User: The target is a RING-type E3 ubiquitin transferase from Platyhelminthes.

Target sequence: MTAEQVSAIEDAMGFDDAPEDFCDPIMGEIMEDPVRLPTSNKILDRKTIYRHLLSDPKDPFNRQPLEMSMVIPETELKEKIQAWITAKRAERSQGGEPSTSQSK

Starting nanobody, numbered sequentially along the chain: QVQLVESGGGLVQPGGSLRLSCVASGFTFDFIAMNWFRQAPGKEREFVAGVVVVTDSTYYADSVKGRFTVSRDDAKNTVYLQMNSLKPEDTGVYYCKRTRRKGGRSLWGQGTQVTVSS

Co-folded model of the target and the binder:
């Protein structure tokens, strides 16, 4: 695969190098507002759990009763995610598109 | 080789229906979720619908709720997206994604084109 083909694939995916801990385990996208479910101890994006609870007022991972008021903001993780995004954007701006940089 | 392959896309008139399939071949990983995403030209990829494997709980983006239904056939390693009452706004490339239970990278298919136009 040429460097141009690899770059096009990475652009199409948009976030293939994000740490898995920063991604919503259900949606697979980087979390904007991570929260912890006290019922299963799982972390996911607030909008994901909100959408689920509108349909089913139970923890999606273990079916225990759950309400939005019970979720716990993960403020430190949110800050880590935002710092990572900022660093990646700075990296792309300074280096342009990756041409042959460090291997992954 | 490990792949997710989408199929079932095509050209359909507004109000029509399509059923997308996503079959997994060449692997048997433990997945926690199976999701559908779509991307219209010039727009960011957006979530459409999904299912949590262990609980079989389904969930949908507001824009498709009531019109789309996700289902699965584990014997065929396939997840489906039934799309009813299609609108021009549903036009885009639809991707399936499977999120692994632990630590691994999620897997994406290559996508199938859905075009809703008269």
């Amino acid at each position: 695969m040429t460097a141009e083909q690899v770059s096009a694939i990475e652009d199409a995916m948009g976030f293939d190098d994000a740490p898995e801990d920063f991604c919503d385990p259900i949606m697979g996208e980087i979390m904007e507002d991570p929260v912890r479910l006290p019922t299963s101890n799982k972390i996911l994006d607030r909008k994901t759990i909100y959408r689920h609870l509108l349909s089913d007022p139970k923890d999606p991972f273990n079916r225990q009763p759950l309400e939005m008021s019970m979720v716990i903001p993960e403020t430190e993780l949110k800050e880590k995610i935002q710092a990572w995004i900022t660093a990646k954007r700075a990296e792309r701006s300074q280096g342009g598109e990756p041409s042959t940089s460090q291997s992954k | 080789q490990v792949q997710l392959v989408e199929s079932g896309g095509g050209l359909v008139q507004p109000g029509g229906s399509l059923r997308l399939s996503c079959v997994a071949s060449g692997f048997t990983f433990d997945f926690i979720a199976m999701n559908w995403f779509r991307q219209a030209p010039g727009k960011e990829r957006e979530f459409v619908a999904g299912v949590v494997v262990v609980t079989d709980s389904t969930y949908y983006a507001d824009s498709v709720k009531g019109r789309f239904t996700v289902s699965r056939d584990d014997a065929k390693n396939t997840v489906y997206l039934q799309m009813n009452s299609l609108k021009p706004e549903d036009t885009g490339v639809y991707y399936c994604k499977r999120t692994r239970r632990k630590g691994g990278r999620s897997l994406w298919g290559q996508g199938t084109q859905v075009t809703v136009s008269s």

Model: All structures and changes in binding discussed here come from computation, not measurement.

User: What do N35F and Y59F do together in the nanobody?

Model: The pair is predicted to weaken binding. In the starting design, N35 in CDR1 hydrogen-bonds to the backbone of target I26, and Y59 in CDR2 rests against that same residue. Phenylalanine cannot make the hydrogen bond, which may explain the loss, but this candidate has no reliable pose and either replacement could be responsible.

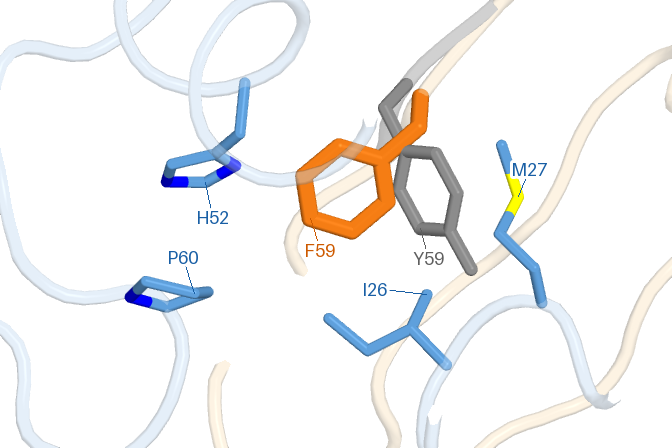
Y59F is overlaid on the earlier pose near target I26, M27, H52 and P60, with the old side chain gray, the new one orange and the target blue. Here and below, any dashes link polar atoms that lie close in one sampled model; some don't hold up in repeat predictions, and the text doesn't count them.

User: What about G104N in CDR3?

Model: It is predicted to strengthen binding greatly, and this candidate becomes the working design. G104 only grazes target E20, and N104 has no consistent partner. The gains appear elsewhere: binder V52 meets target P60, and binder T99 hydrogen-bonds to the backbone of target P25. Replacing a flexible glycine may help settle the loop, though that is an inference.

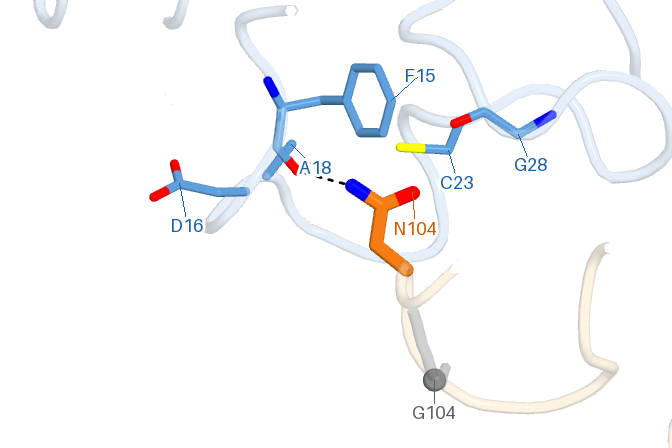
G104N is shown near target F15, D16, A18, C23 and G28, with the old binder overlaid on the new pose.

User: With N104 in place, how do V54I and S57D in CDR2 fare?

Model: They are computed to be strongly unfavorable. V54 sits against target F61, which I54 hardly reaches. S57 lightly brushes target H52, D56, P60 and R63. D57 leans on H52 and forms a salt bridge with R63, but also brings its negative charge close to D56. That repulsion or the looser F61 contact could outweigh the bridge.

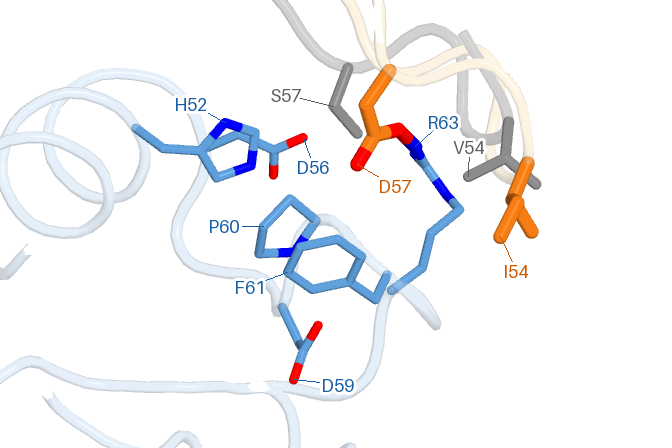
S57D and V54I appear with target H52, D56, P60, F61 and R63.

User: And T55K, in the same loop?

Model: A large weakening of binding is predicted. T55 hydrogen-bonds to the backbone of target P60, nestles against P60 through R63, and bonds to R63 through its own backbone. No dependable pose emerges with lysine, whose long side chain probably cannot reproduce that close fit.

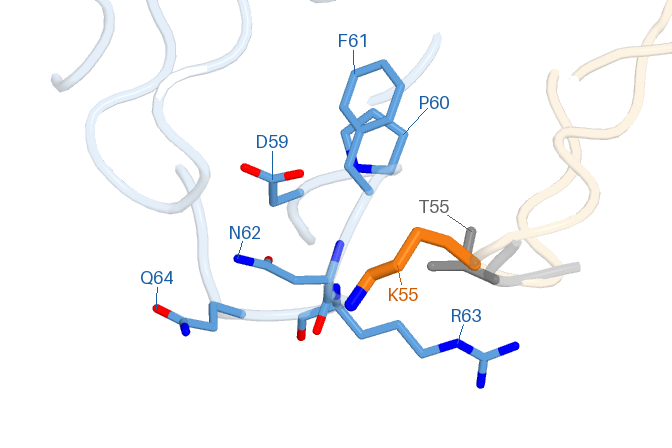
T55K is overlaid on the earlier pose beside target D59 through Q64.

User: Suppose CDR2 takes T58I and Y59I.

Model: That combination is computed to be highly unfavorable. T58 skims target H52 and S55, while I58 has no stable contact. I59 keeps the tyrosine's contacts with target I26 and H52 and adds R51, but binder T99 loses its hydrogen bond to the P25 backbone. These modest changes do not readily explain so large a drop.

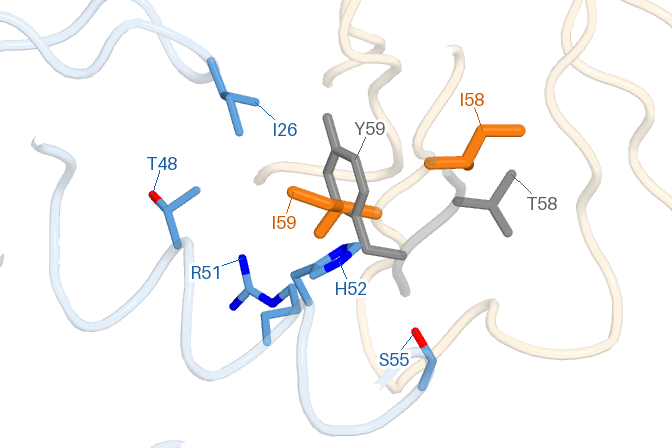
Y59I and T58I are drawn with target I26, T48, R51, H52 and S55.

User: What happens with S57K in CDR2 and R101K in CDR3?

Model: Binding is predicted to weaken. K57 brushes target H52 and S55, giving up the serine's light contacts with D56, P60 and R63, and position 101 trades a faint contact with target E20 for one with K42.

The pose also shifts. Binder Y59 gains target M27 and a hydrogen bond to H52, and binder S106 bonds to E20. However, binder F47 leaves target R51, V52 leaves P60, and K97 loses its bond to the M27 backbone. The new contacts apparently fail to compensate.

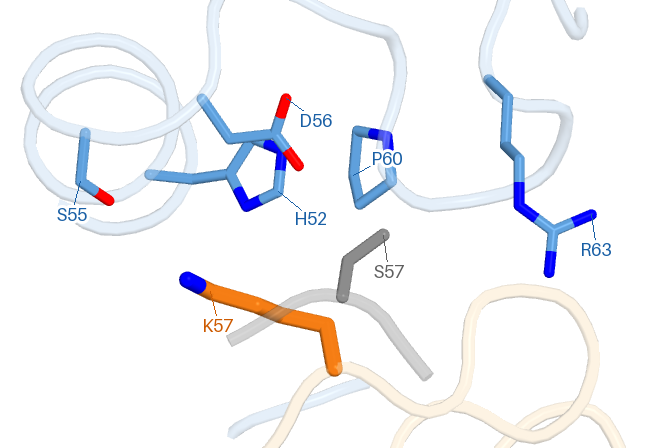
S57K is shown among target H52, S55, D56, P60 and R63.

User: How about I32V in CDR1 with T99I in CDR3?

Model: This candidate is computed to be very unfavorable, with no trustworthy pose. In the working design, I32 lies against target P25, while T99 touches M27 and hydrogen-bonds to the backbones of P25 and I26. Shortening one side chain while enlarging the other may spoil the fit around this target loop, but their effects cannot be separated.

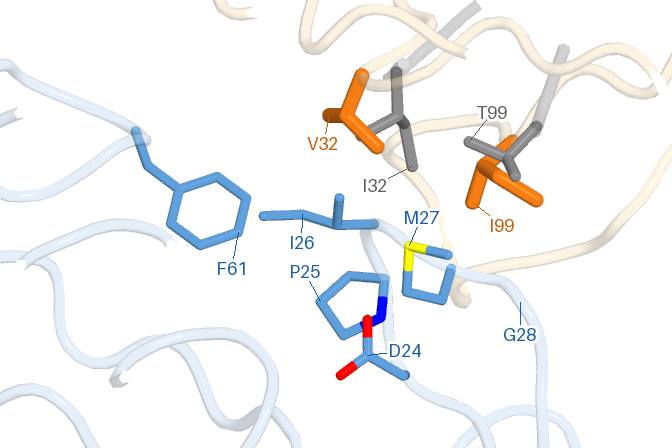
T99I and I32V appear beside target D24 through G28 and F61.

User: What if T55W is paired with G103K?

Model: The pair is predicted to weaken binding sharply, and the binder cannot be placed with confidence. Tryptophan puts a bulky ring where threonine fits against target P60 through R63, while lysine replaces a CDR3 glycine that just reaches target E20. Given the T55K result, position 55 is a plausible cause.

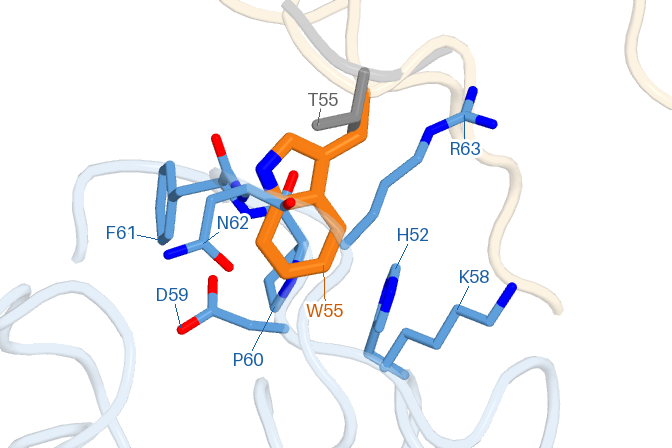
T55W is overlaid on the earlier pose near target H52 and K58 through R63.

User: And V52G in CDR2 with S106Q in CDR3?

Model: These are computed to be strongly unfavorable, leaving the pose unresolved. Glycine removes the hydrophobic side chain that contacts target I26 and P60. Glutamine adds length where serine only grazes target G28. Either lost packing or crowding could contribute.

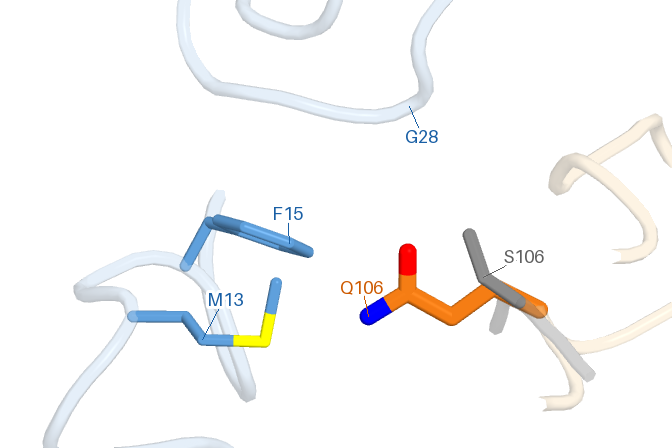
S106Q is overlaid on the earlier pose near target M13, F15 and G28.

User: What does I32S do alone?

Model: It is predicted to weaken binding greatly, with no reliable pose. Isoleucine offers a nonpolar surface to the ring of target P25, and small, polar serine offers much less. A need for hydrophobic reach here would also fit the candidate containing I32V.

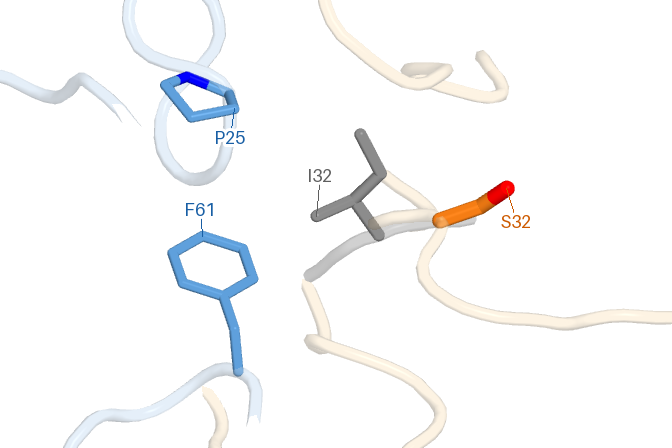
I32S is shown with target P25 and F61.

User: What about N104D?

Model: The computed effect is highly unfavorable. N104 has no consistent target contact in the working design, and the aspartate candidate has no dependable pose, so contacts offer little explanation. The side chains are similar in shape, which suggests that the negative charge or the missing amide donor matters, perhaps because target D16 and E20 make this area acidic.

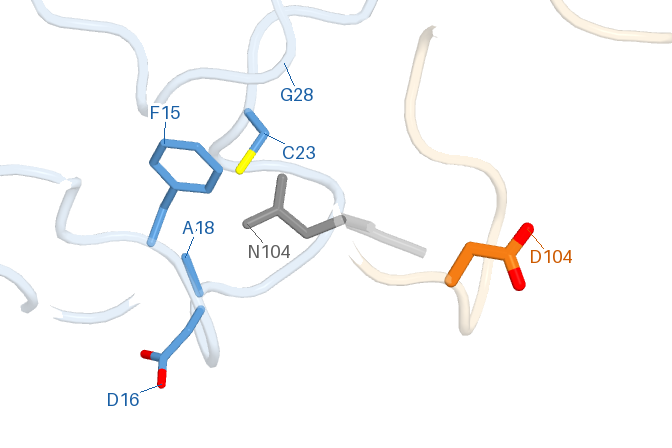
N104D is overlaid on the earlier pose near target F15, D16, A18, C23 and G28.

User: How does S57D fare without V54I?

Model: Alone, it is still predicted to weaken binding severely, and this time the pose is uncertain. The aspartate is therefore enough to cause a large computed loss. The serine's small space among target H52, D56, P60 and R63 may tolerate added size or charge poorly.

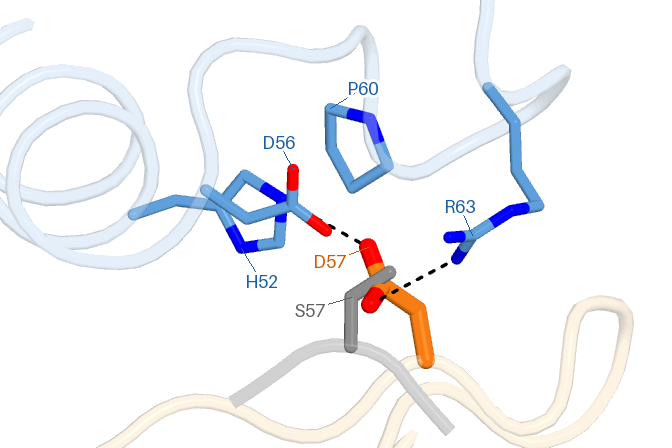
S57D appears with target H52, D56, P60 and R63.

User: What about T55N?

Model: It is computed to be very unfavorable, with no convincing pose. Asparagine can form hydrogen bonds, but lacks threonine's branched shape and hydroxyl. Together with lysine and tryptophan, it suggests that the target's P60 through R63 loop calls for threonine's particular geometry.

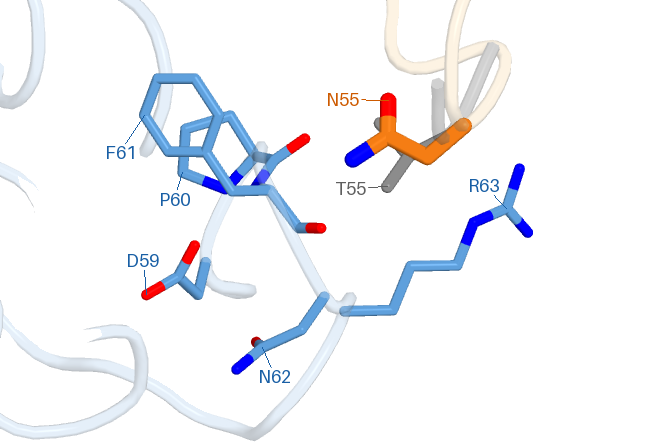
T55N is overlaid on the earlier pose beside target D59 through R63.

User: What do T99V and S106A do in CDR3?

Model: Together they are predicted to strengthen binding, and both enter the working design. V99 gives up threonine's hydrogen bonds to the target P25 and I26 backbones, but keeps M27 and adds G28. A106, like serine, just brushes G28. Binder N104 now hydrogen-bonds to the backbone of target C23 and rests on P25.

Valine is close to threonine in size, so it may fit where the larger isoleucine does not. Neither was tested alone, however, and A106 may share the credit.

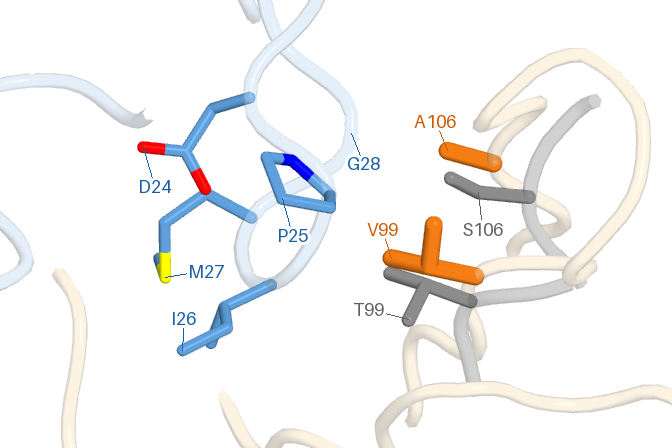
T99V and S106A are drawn with target D24 through G28.

User: From there, how do S57Y and G103H fare?

Model: A large loss of binding is predicted. Y57 presses against target H52 and D56, where serine lightly contacts H52, P60 and R63. H103 grazes target E20, as glycine does. The pose shifts, separating binder F47 from target R51 and binder V99 from M27 and G28. The tyrosine may displace the binder, consistent with every larger residue tried at 57 faring poorly.

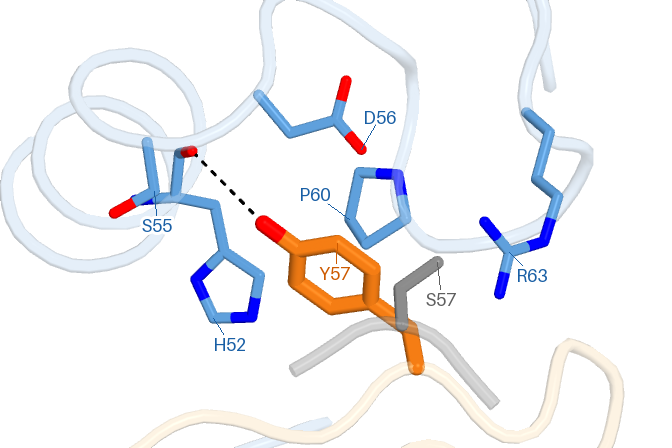
S57Y is shown among target H52, S55, D56, P60 and R63.

User: And R100L with G103N in CDR3?

Model: This pair is computed to be favorable and joins the working design. Neither R100 nor L100 holds a consistent target contact. N103 rests against target E20, which glycine only skims, and binder V99 gains target P25. A better-seated loop could explain the gain, but neither replacement is isolated.

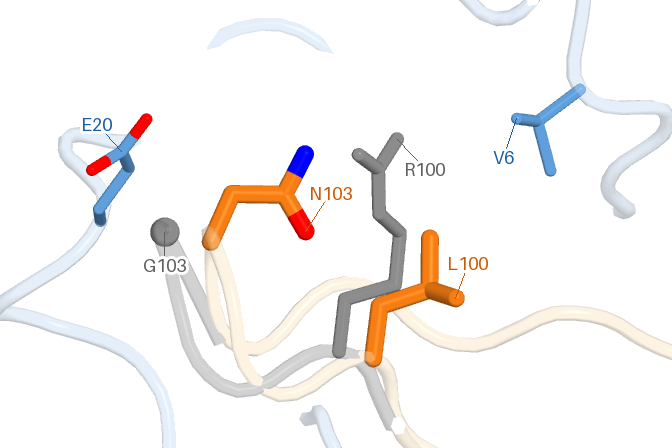
G103N and R100L appear with target V6 and E20.

User: Which design comes out best overall?

Model: The one carrying T99V, R100L, G103N, G104N and S106A, all in CDR3. It is predicted to bind much more strongly than the start, with moderate confidence in the modelled interface.

Its sequence is: QVQLVESGGGLVQPGGSLRLSCVASGFTFDFIAMNWFRQAPGKEREFVAGVVVVTDSTYYADSVKGRFTVSRDDAKNTVYLQMNSLKPEDTGVYYCKRVLRKNNRALWGQGTQVTVSS

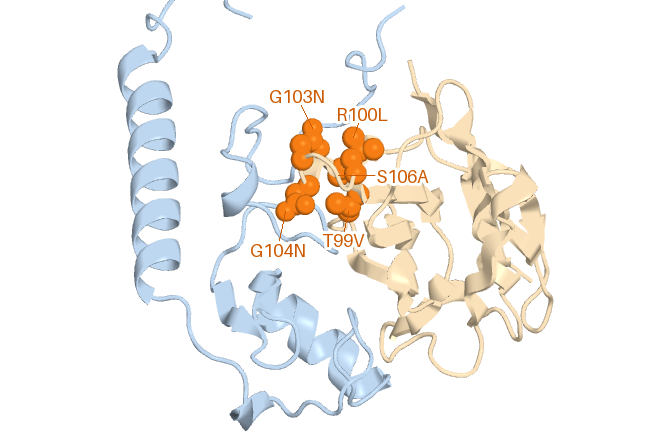
The whole final complex shows the target in pale blue, the binder in pale orange and the side chains that differ from the start as orange spheres.

User: What does this target want from a binder?

Model: The predictions favor nonpolar cover for the target's P25 through G28 loop, supplied by binder I32, A33, F37, F47, V52, Y59 and V99. Around it, binder N35 and K97 hydrogen-bond to the target backbone, and K97 forms a salt bridge with E29.

At the target's P60 through R63 loop, they favor compact side chains: binder V54 against F61, threonine at 55, and serine at 57, which ends up hydrogen-bonded to R63. In CDR3, they favor neutral asparagine at 104, bonded to the target C23 backbone. Binder N103 against E20 and small alanine at 106 also appear suitable, though both arrived in pairs.

The clearest things to avoid, according to the predictions, are replacing binder T55, enlarging or charging S57, shrinking I32 and putting a negative charge at 104.